An exposed leucine sat at the heart of the binding site, on a target helix flanked by a strand on one side and a loop on the other. The target was the THUMP domain of a probable tRNA sulfurtransferase from Sulfurisphaera tokodaii, and the binder was a 93-residue minibinder. All structures and changes in binding described here came from computation rather than measurement.

Target sequence: KGDFSKLSKVFGIASFSPADVISFSKLQDIVDFVKNKYAEKVKGKKFAIRVRRVGKHNFTSLDAAKVIGSSLYPYSSGVDLENPEIEIHVDIRQDYAYVYDKV

Starting design: SRELPFLSEEEVEDLMRDFAELLVYGDPPSPDDYAEEFVRRWAEKLGLSRRNTRALRRYVRRLFNAVMEFDFKYPKPGEYTPRELYEVMREVQ

Predicted starting complex, target first:
Amino acid sequence: KGDFSKLSKVFGIASFSPADVISFSKLQDIVDFVKNKYAEKVKGKKFAIRVRRVGKHNFTSLDAAKVIGSSLYPYSSGVDLENPEIEIHVDIRQDYAYVYDKV
Amino acid sequence: SRELPFLSEEEVEDLMRDFAELLVYGDPPSPDDYAEEFVRRWAEKLGLSRRNTRALRRYVRRLFNAVMEFDFKYPKPGEYTPRELYEVMREVQ
Repeated sequence: KGDFSKLSKVFGIASFSPADVISFSKLQDIVDFVKNKYAEKVKGKKFAIRVRRVGKHNFTSLDAAKVIGSSLYPYSSGVDLENPEIEIHVDIRQDYAYVYDKV
Repeated sequence: SRELPFLSEEEVEDLMRDFAELLVYGDPPSPDDYAEEFVRRWAEKLGLSRRNTRALRRYVRRLFNAVMEFDFKYPKPGEYTPRELYEVMREVQ
């Protein structure tokens, strides 16, 4: 667990959620988790998906962003990569990922 | 375009084609790295000032937003081609 929670409590700093850590064997495992966690939270909001990927996979960071974003888009008000109302982060490692958000 | 007065119309078209190629064939660690790597390369190639580089970055990010929203809204099996993504970018104009 990172120490960023201490800094996020300072006045005026955006609120980050704690990260969930999940194991995965295929991209769809990540997509299912993110959709389950965030479908309600993106309702009526502009959102952004931030993916970072390190490891050897049969998909790129952009592939992951596209599939995750497509799963959430129908619940949302649209995409705003510059000024989202909710920013969903997915940090992908070889066989596990960190999932969290910033509001 | 009005956003990039330091580029010719032809250069803006080339920019969109090149970015579309990167989006289809590249593999940076994050989607945001696609835009930043692209902007860095073009700014260096053209010797752009810091001000013009910032303008380029804003434009490229707008193109990226449009492509991502298009893909989120209209997902398909497989990938869009560079030509298809270029056409999405042209609609931003």

In the starting design, the binder loop leading into helix 2 ran alongside the target strand bearing R50 to R53. Binder helix 3 lay against target residues L62 to Y73 and the target loop from V79 to E82. Each step mutated the best design so far and was compared with it.

## Step 1: P31A/K73T

The P31A/K73T variant was essentially unchanged in predicted binding. In binder helix 2, P31 had rested against target V51, S61 and L62. Alanine, which has the backbone NH that proline lacks, made backbone hydrogen bonds with target V51 and S61. In helix 3, threonine gave up most of the contact between binder K73 and target Y73. A gain may have offset a loss, and neither mutation was kept.

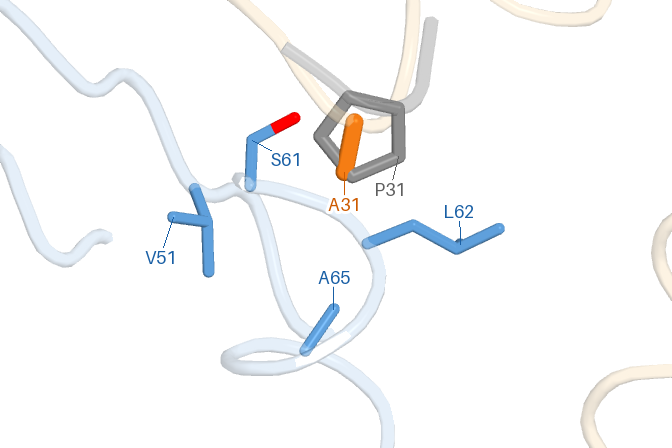
P31A beside target V51, S61, L62 and A65, with the old side chain gray, the new one orange and target residues blue. Dashes in these pictures mark polar contacts in a single prediction; the discussion ignores those that don't recur across predictions.

## Step 2: D27P/M68V

D27P/M68V seemed to diminish predicted affinity sharply, and the variant could not be placed reliably on the target. Binder loop residue D27 had formed a salt bridge with target R53, while M68 in helix 3 had reached target L62, A65, K66 and L81. Proline carries no charge, and valine is shorter and less suited to a helix, so either could have been responsible. Both were discarded.

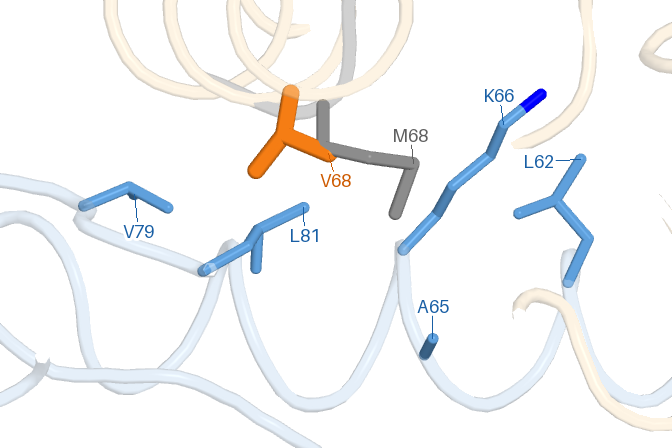
M68V laid onto the earlier pose, with target L62, A65, K66, V79 and L81.

## Step 3: F38L/F72Y

Per the model, F38L/F72Y probably boosted affinity for the target. F72 in binder helix 3 had occupied a largely hydrophobic pocket that included target F47, A65, G69, Y73 and V79. Tyrosine retained most of that packing and added a hydrogen bond to the backbone of target A65. Position 38 in helix 2 made no lasting target contact before or after, which pointed to the tyrosine without isolating it. This variant became the best design so far.

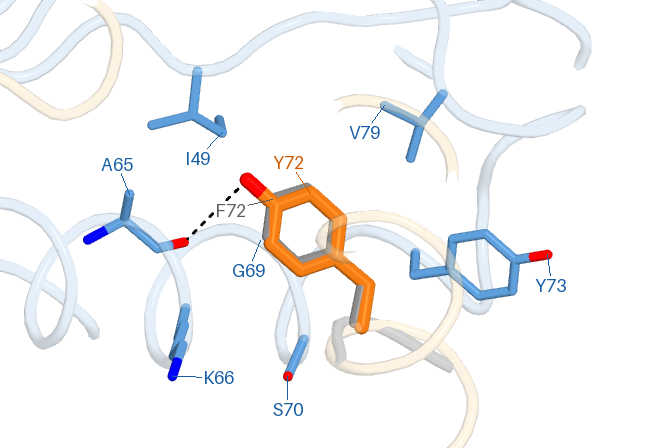
F72Y among target I49, A65, K66, G69, S70, Y73 and V79.

## Step 4: L7M/Y72F

In the prediction, L7M/Y72F rendered the binder less sticky toward the target. Binder loop position 7 had no stable contact as either residue. Phenylalanine at position 72 still filled the pocket but could not hydrogen-bond to target A65, the likelier cause of the decline. The pair was not kept.

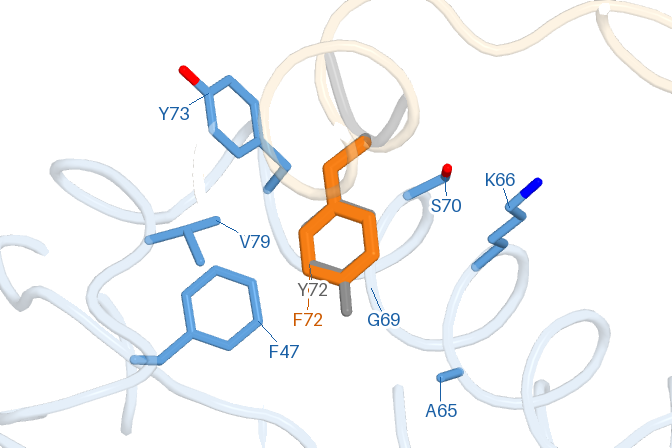
Y72F with target F47, A65, K66, G69, S70, Y73 and V79.

## Step 5: Y72F

With Y72F alone, predicted binding went down. The hydrogen bond to target A65 disappeared, and added packing against target I49 did not make up for it. Because binder L38 remained in place, this step isolated the tyrosine hydroxyl as useful in this background. Y72 was retained.

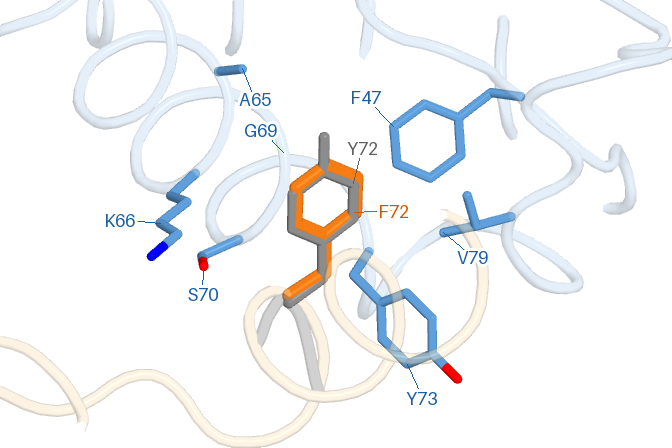
Y72F near target F47, A65, G69, Y73 and V79.

## Step 6: P31S

In computed binding, the P31S variant was greatly improved. Serine still touched target S61 and L62, and its backbone formed hydrogen bonds with target V51 and S61. Its hydroxyl made a further hydrogen bond to the V51 backbone.

Alanine had made the same backbone bonds in step 1 without a net gain, although alongside K73T. The advantage therefore plausibly came from combining a free backbone NH with a small polar side chain that could also engage the target strand. P31S was carried forward with F38L/F72Y as the best design so far.

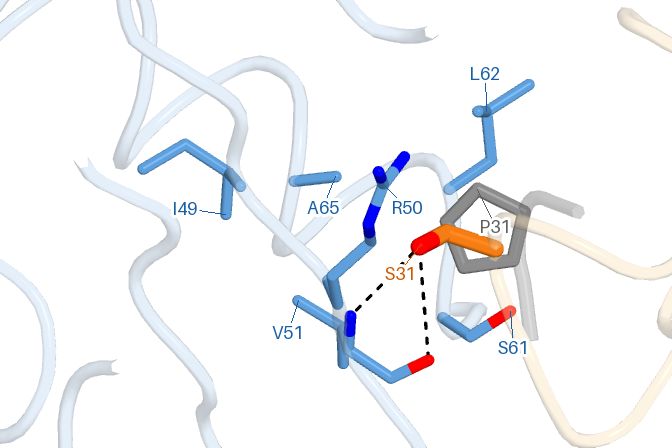
P31S beside target I49, R50, V51, S61, L62 and A65.

## Step 7: S31Y/E79D

S31Y/E79D appeared to reduce modelled affinity. Tyrosine at binder position 31 preserved the backbone hydrogen bonds and reached target I49, A65 and L81, but lost serine's side-chain bond to target V51. Binder loop residue 79 remained an acid close to the like charge of target D63. Extra packing may have been a poor substitute for the hydrogen bond, though E79D could have contributed. Neither mutation was kept.

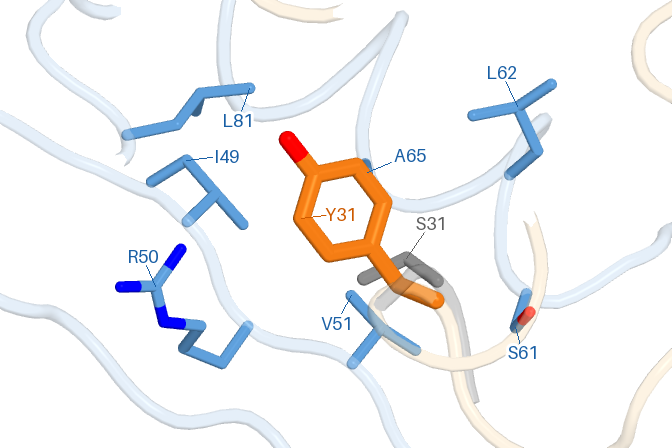
S31Y with target I49, V51, S61, L62, A65 and L81.

## Step 8: L23M/D27W

According to the model, L23M/D27W probably lowered affinity by a wide margin. In binder helix 1, methionine maintained leucine's contact with target L62 and gained a backbone hydrogen bond to target K66. Tryptophan found no lasting partner, whereas binder D27 had paired with target R53 and touched target T60. Binder S31 also lost contact with target L62. The missing salt bridge was the most plausible cause, and the variant was dropped.

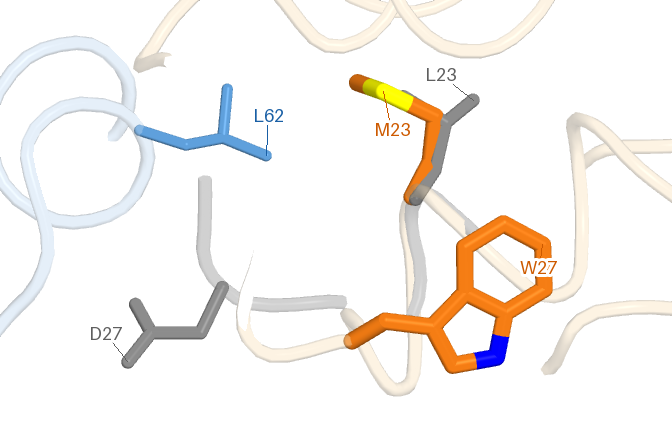
L23M/D27W near target L62, with the old binder laid onto the new pose.

## Step 9: S30Y/E69H

S30Y/E69H was predicted to make the binder far less sticky, and no dependable bound structure emerged. Binder loop residue S30 had only grazed target V51, R52 and S61. E69 in helix 3 had hydrogen-bonded to target Y73 and the backbone of target V79. Histidine may have broken those bonds, or tyrosine may have crowded the strand. Both were rejected.

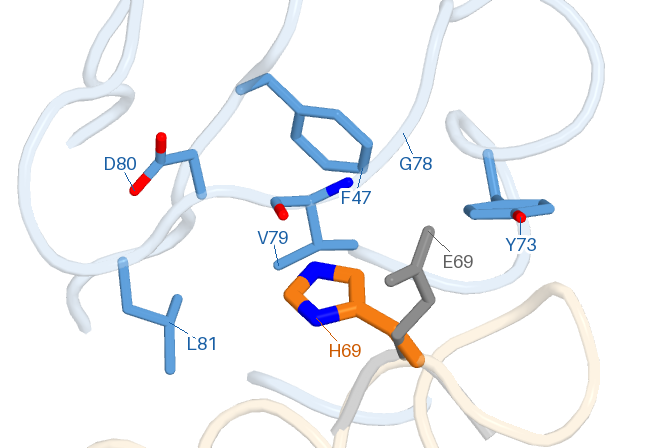
E69H laid onto the earlier pose, with target F47, Y73 and G78 to L81.

## Step 10: Y72F

With Y72F, now made alongside S31, predicted binding stayed about level. Phenylalanine again lost the bond to target A65, while touching target I49 and making a backbone hydrogen bond to target S70. The hydroxyl may have mattered less once serine secured the strand, but the contacts did not clearly explain the difference from step 5. Binder Y72 stayed.

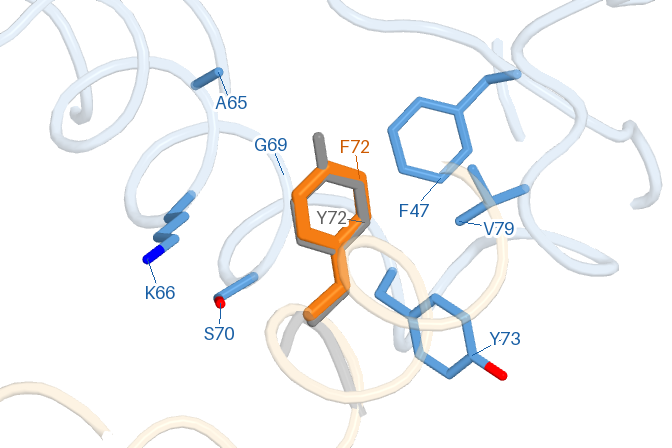
Y72F among target F47, A65, K66, G69, S70, Y73 and V79.

## Step 11: Y34L/Y72V

The Y34L/Y72V variant was severely impaired in predicted binding. Y34 in binder helix 2 had leaned on target L62, and Y72 had filled the pocket around target G69. Neither replacement held a target contact, and the binder shifted, losing its backbone bonds to target S61 and the salt bridge from its R61 to target E82. One or both rings probably helped to seat the binder, and both tyrosines were retained.

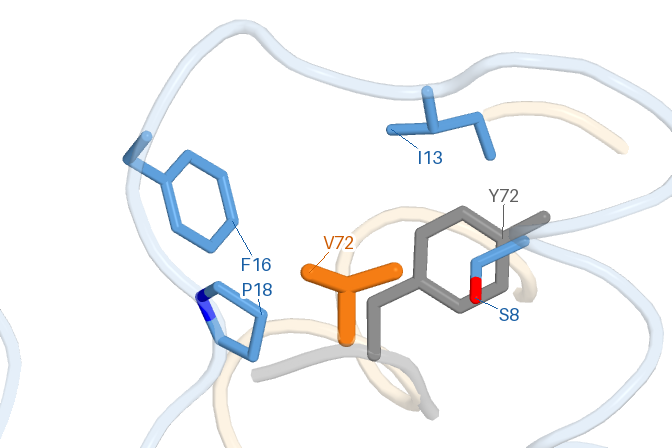
Y72V with target S8, I13, F16 and P18, the old binder laid onto the new pose.

## Step 12: P29E/Y72F

P29E/Y72F seemed to weaken computed affinity greatly, leaving the binding mode uncertain. Binder loop residue P29 had paired backbone to backbone with target R53, and Y72 had bonded to target A65. Since Y72F alone was tolerated in step 10, the loss implicated P29E or the combination, perhaps through a loosened loop. The pair was discarded.

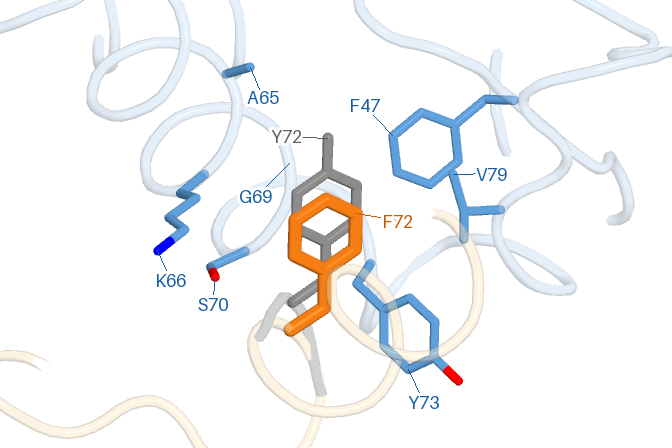
Y72F shown with target F47, A65, G69, Y73 and V79.

## Step 13: D71Q/Y72F

Per the model, D71Q/Y72F probably did not alter affinity. In binder helix 3, glutamine lay against target K66 as aspartate had, but the backbone hydrogen bond to target S70 was gone. Phenylalanine occupied the pocket without bonding to target A65. Neither bond appeared essential in this background, and the best design so far was unchanged.

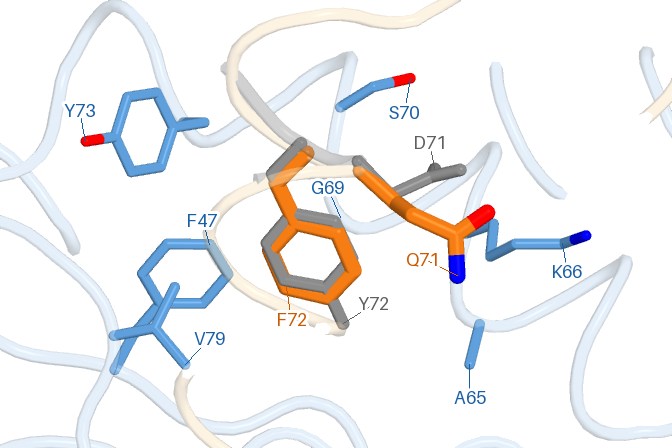
D71Q/Y72F with target F47, A65, K66, G69, S70, Y73 and V79.

## Step 14: R50E

As modelled, R50E left the binder about as sticky as before. The binder's R50, in helix 3, made no persistent contact with the target, and neither did glutamate. That probably explained why a charge reversal was tolerated. The mutation was not adopted.

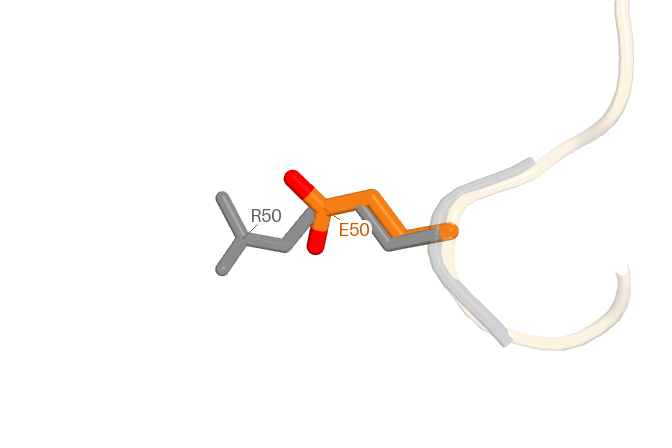
R50E in the binder, with no target residue near enough to be drawn.

## Step 15: D27Y/E69M

With D27Y/E69M, predicted binding fell steeply, and no trustworthy placement was obtained. Tyrosine could not replace the salt bridge from binder D27 to target R53, nor could methionine reproduce the hydrogen bonds from binder E69 to target Y73 and V79. The result echoed steps 2, 8 and 9, although neither acid had been mutated alone. Both acids were retained.

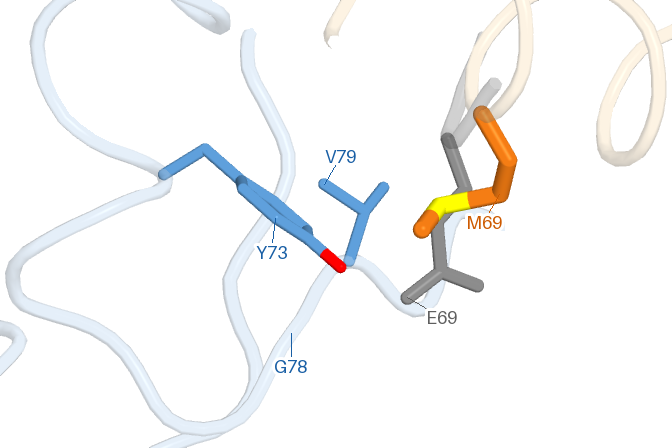
E69M beside target Y73, G78 and V79.

## Step 16: S31R/N65D

In predicted binding, the S31R/N65D variant was strongly impaired, and its position on the target was unresolved. Arginine may have been too bulky where binder S31 had bonded to target V51, or repelled by target R50. N65 in binder helix 3 had hydrogen-bonded to the backbone of target V79 and L81, and aspartate lacks its amide donor. The two effects could not be separated, and the variant was dropped.

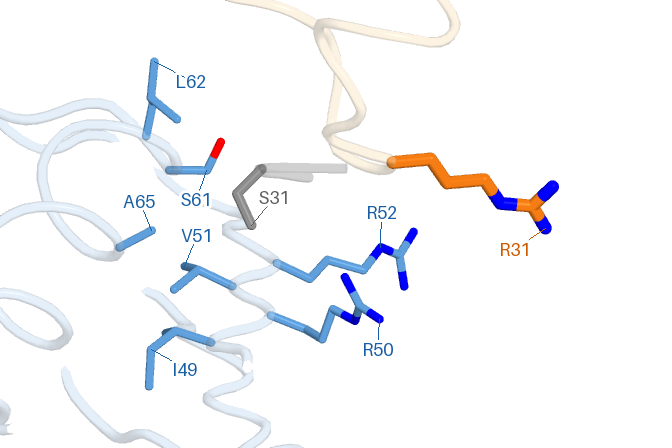
S31R laid onto the earlier pose, with target I49 to R52, S61, L62 and A65.

## Step 17: P29D/E79T

P29D/E79T seemed to leave predicted affinity intact. Aspartate at binder position 29 preserved proline's backbone hydrogen bond with target R53. Proline was thus not required there, so loop flexibility alone was an inadequate explanation for step 12. Threonine at binder position 79 removed the like charge near target D63 and scarcely contacted it, with no net benefit for the pair. Neither mutation was kept.

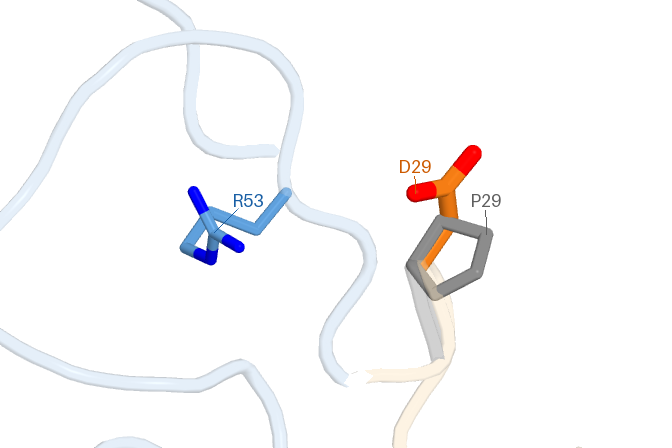
P29D beside target R53.

## The best design and what the predictions favored

The best design overall came from step 6 and carried P31S/F38L/F72Y. It was predicted to bind far better than the start, with a confidently modelled interface.

Final design: SRELPFLSEEEVEDLMRDFAELLVYGDPPSSDDYAEELVRRWAEKLGLSRRNTRALRRYVRRLFNAVMEFDYKYPKPGEYTPRELYEVMREVQ

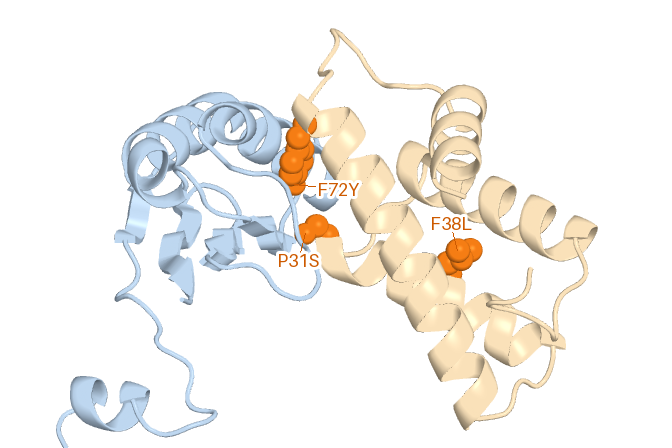
The whole final complex, with the target pale blue, the binder pale orange and side chains that differ from the start as orange spheres.

Along the target strand, the predictions favored serine at binder position 31, where both backbone and hydroxyl bonded to target V51, and aspartate at position 27, facing target R53. In the pocket around target G69, they favored an aromatic ring at binder position 72. Tyrosine was the safer choice, though phenylalanine did about as well once S31 was present.

Less directly, paired mutations supported keeping binder N65 and E69 for hydrogen bonds to the target loop and Y73, and binder Y34 and M68 for hydrophobic packing on target L62. Binder positions 50, 71, 73 and 79 tolerated some change. The predictions argued against variants that put a bulky residue at position 31, gave up the rings at 34 and 72, or disrupted the polar contacts at 27, 65 or 69.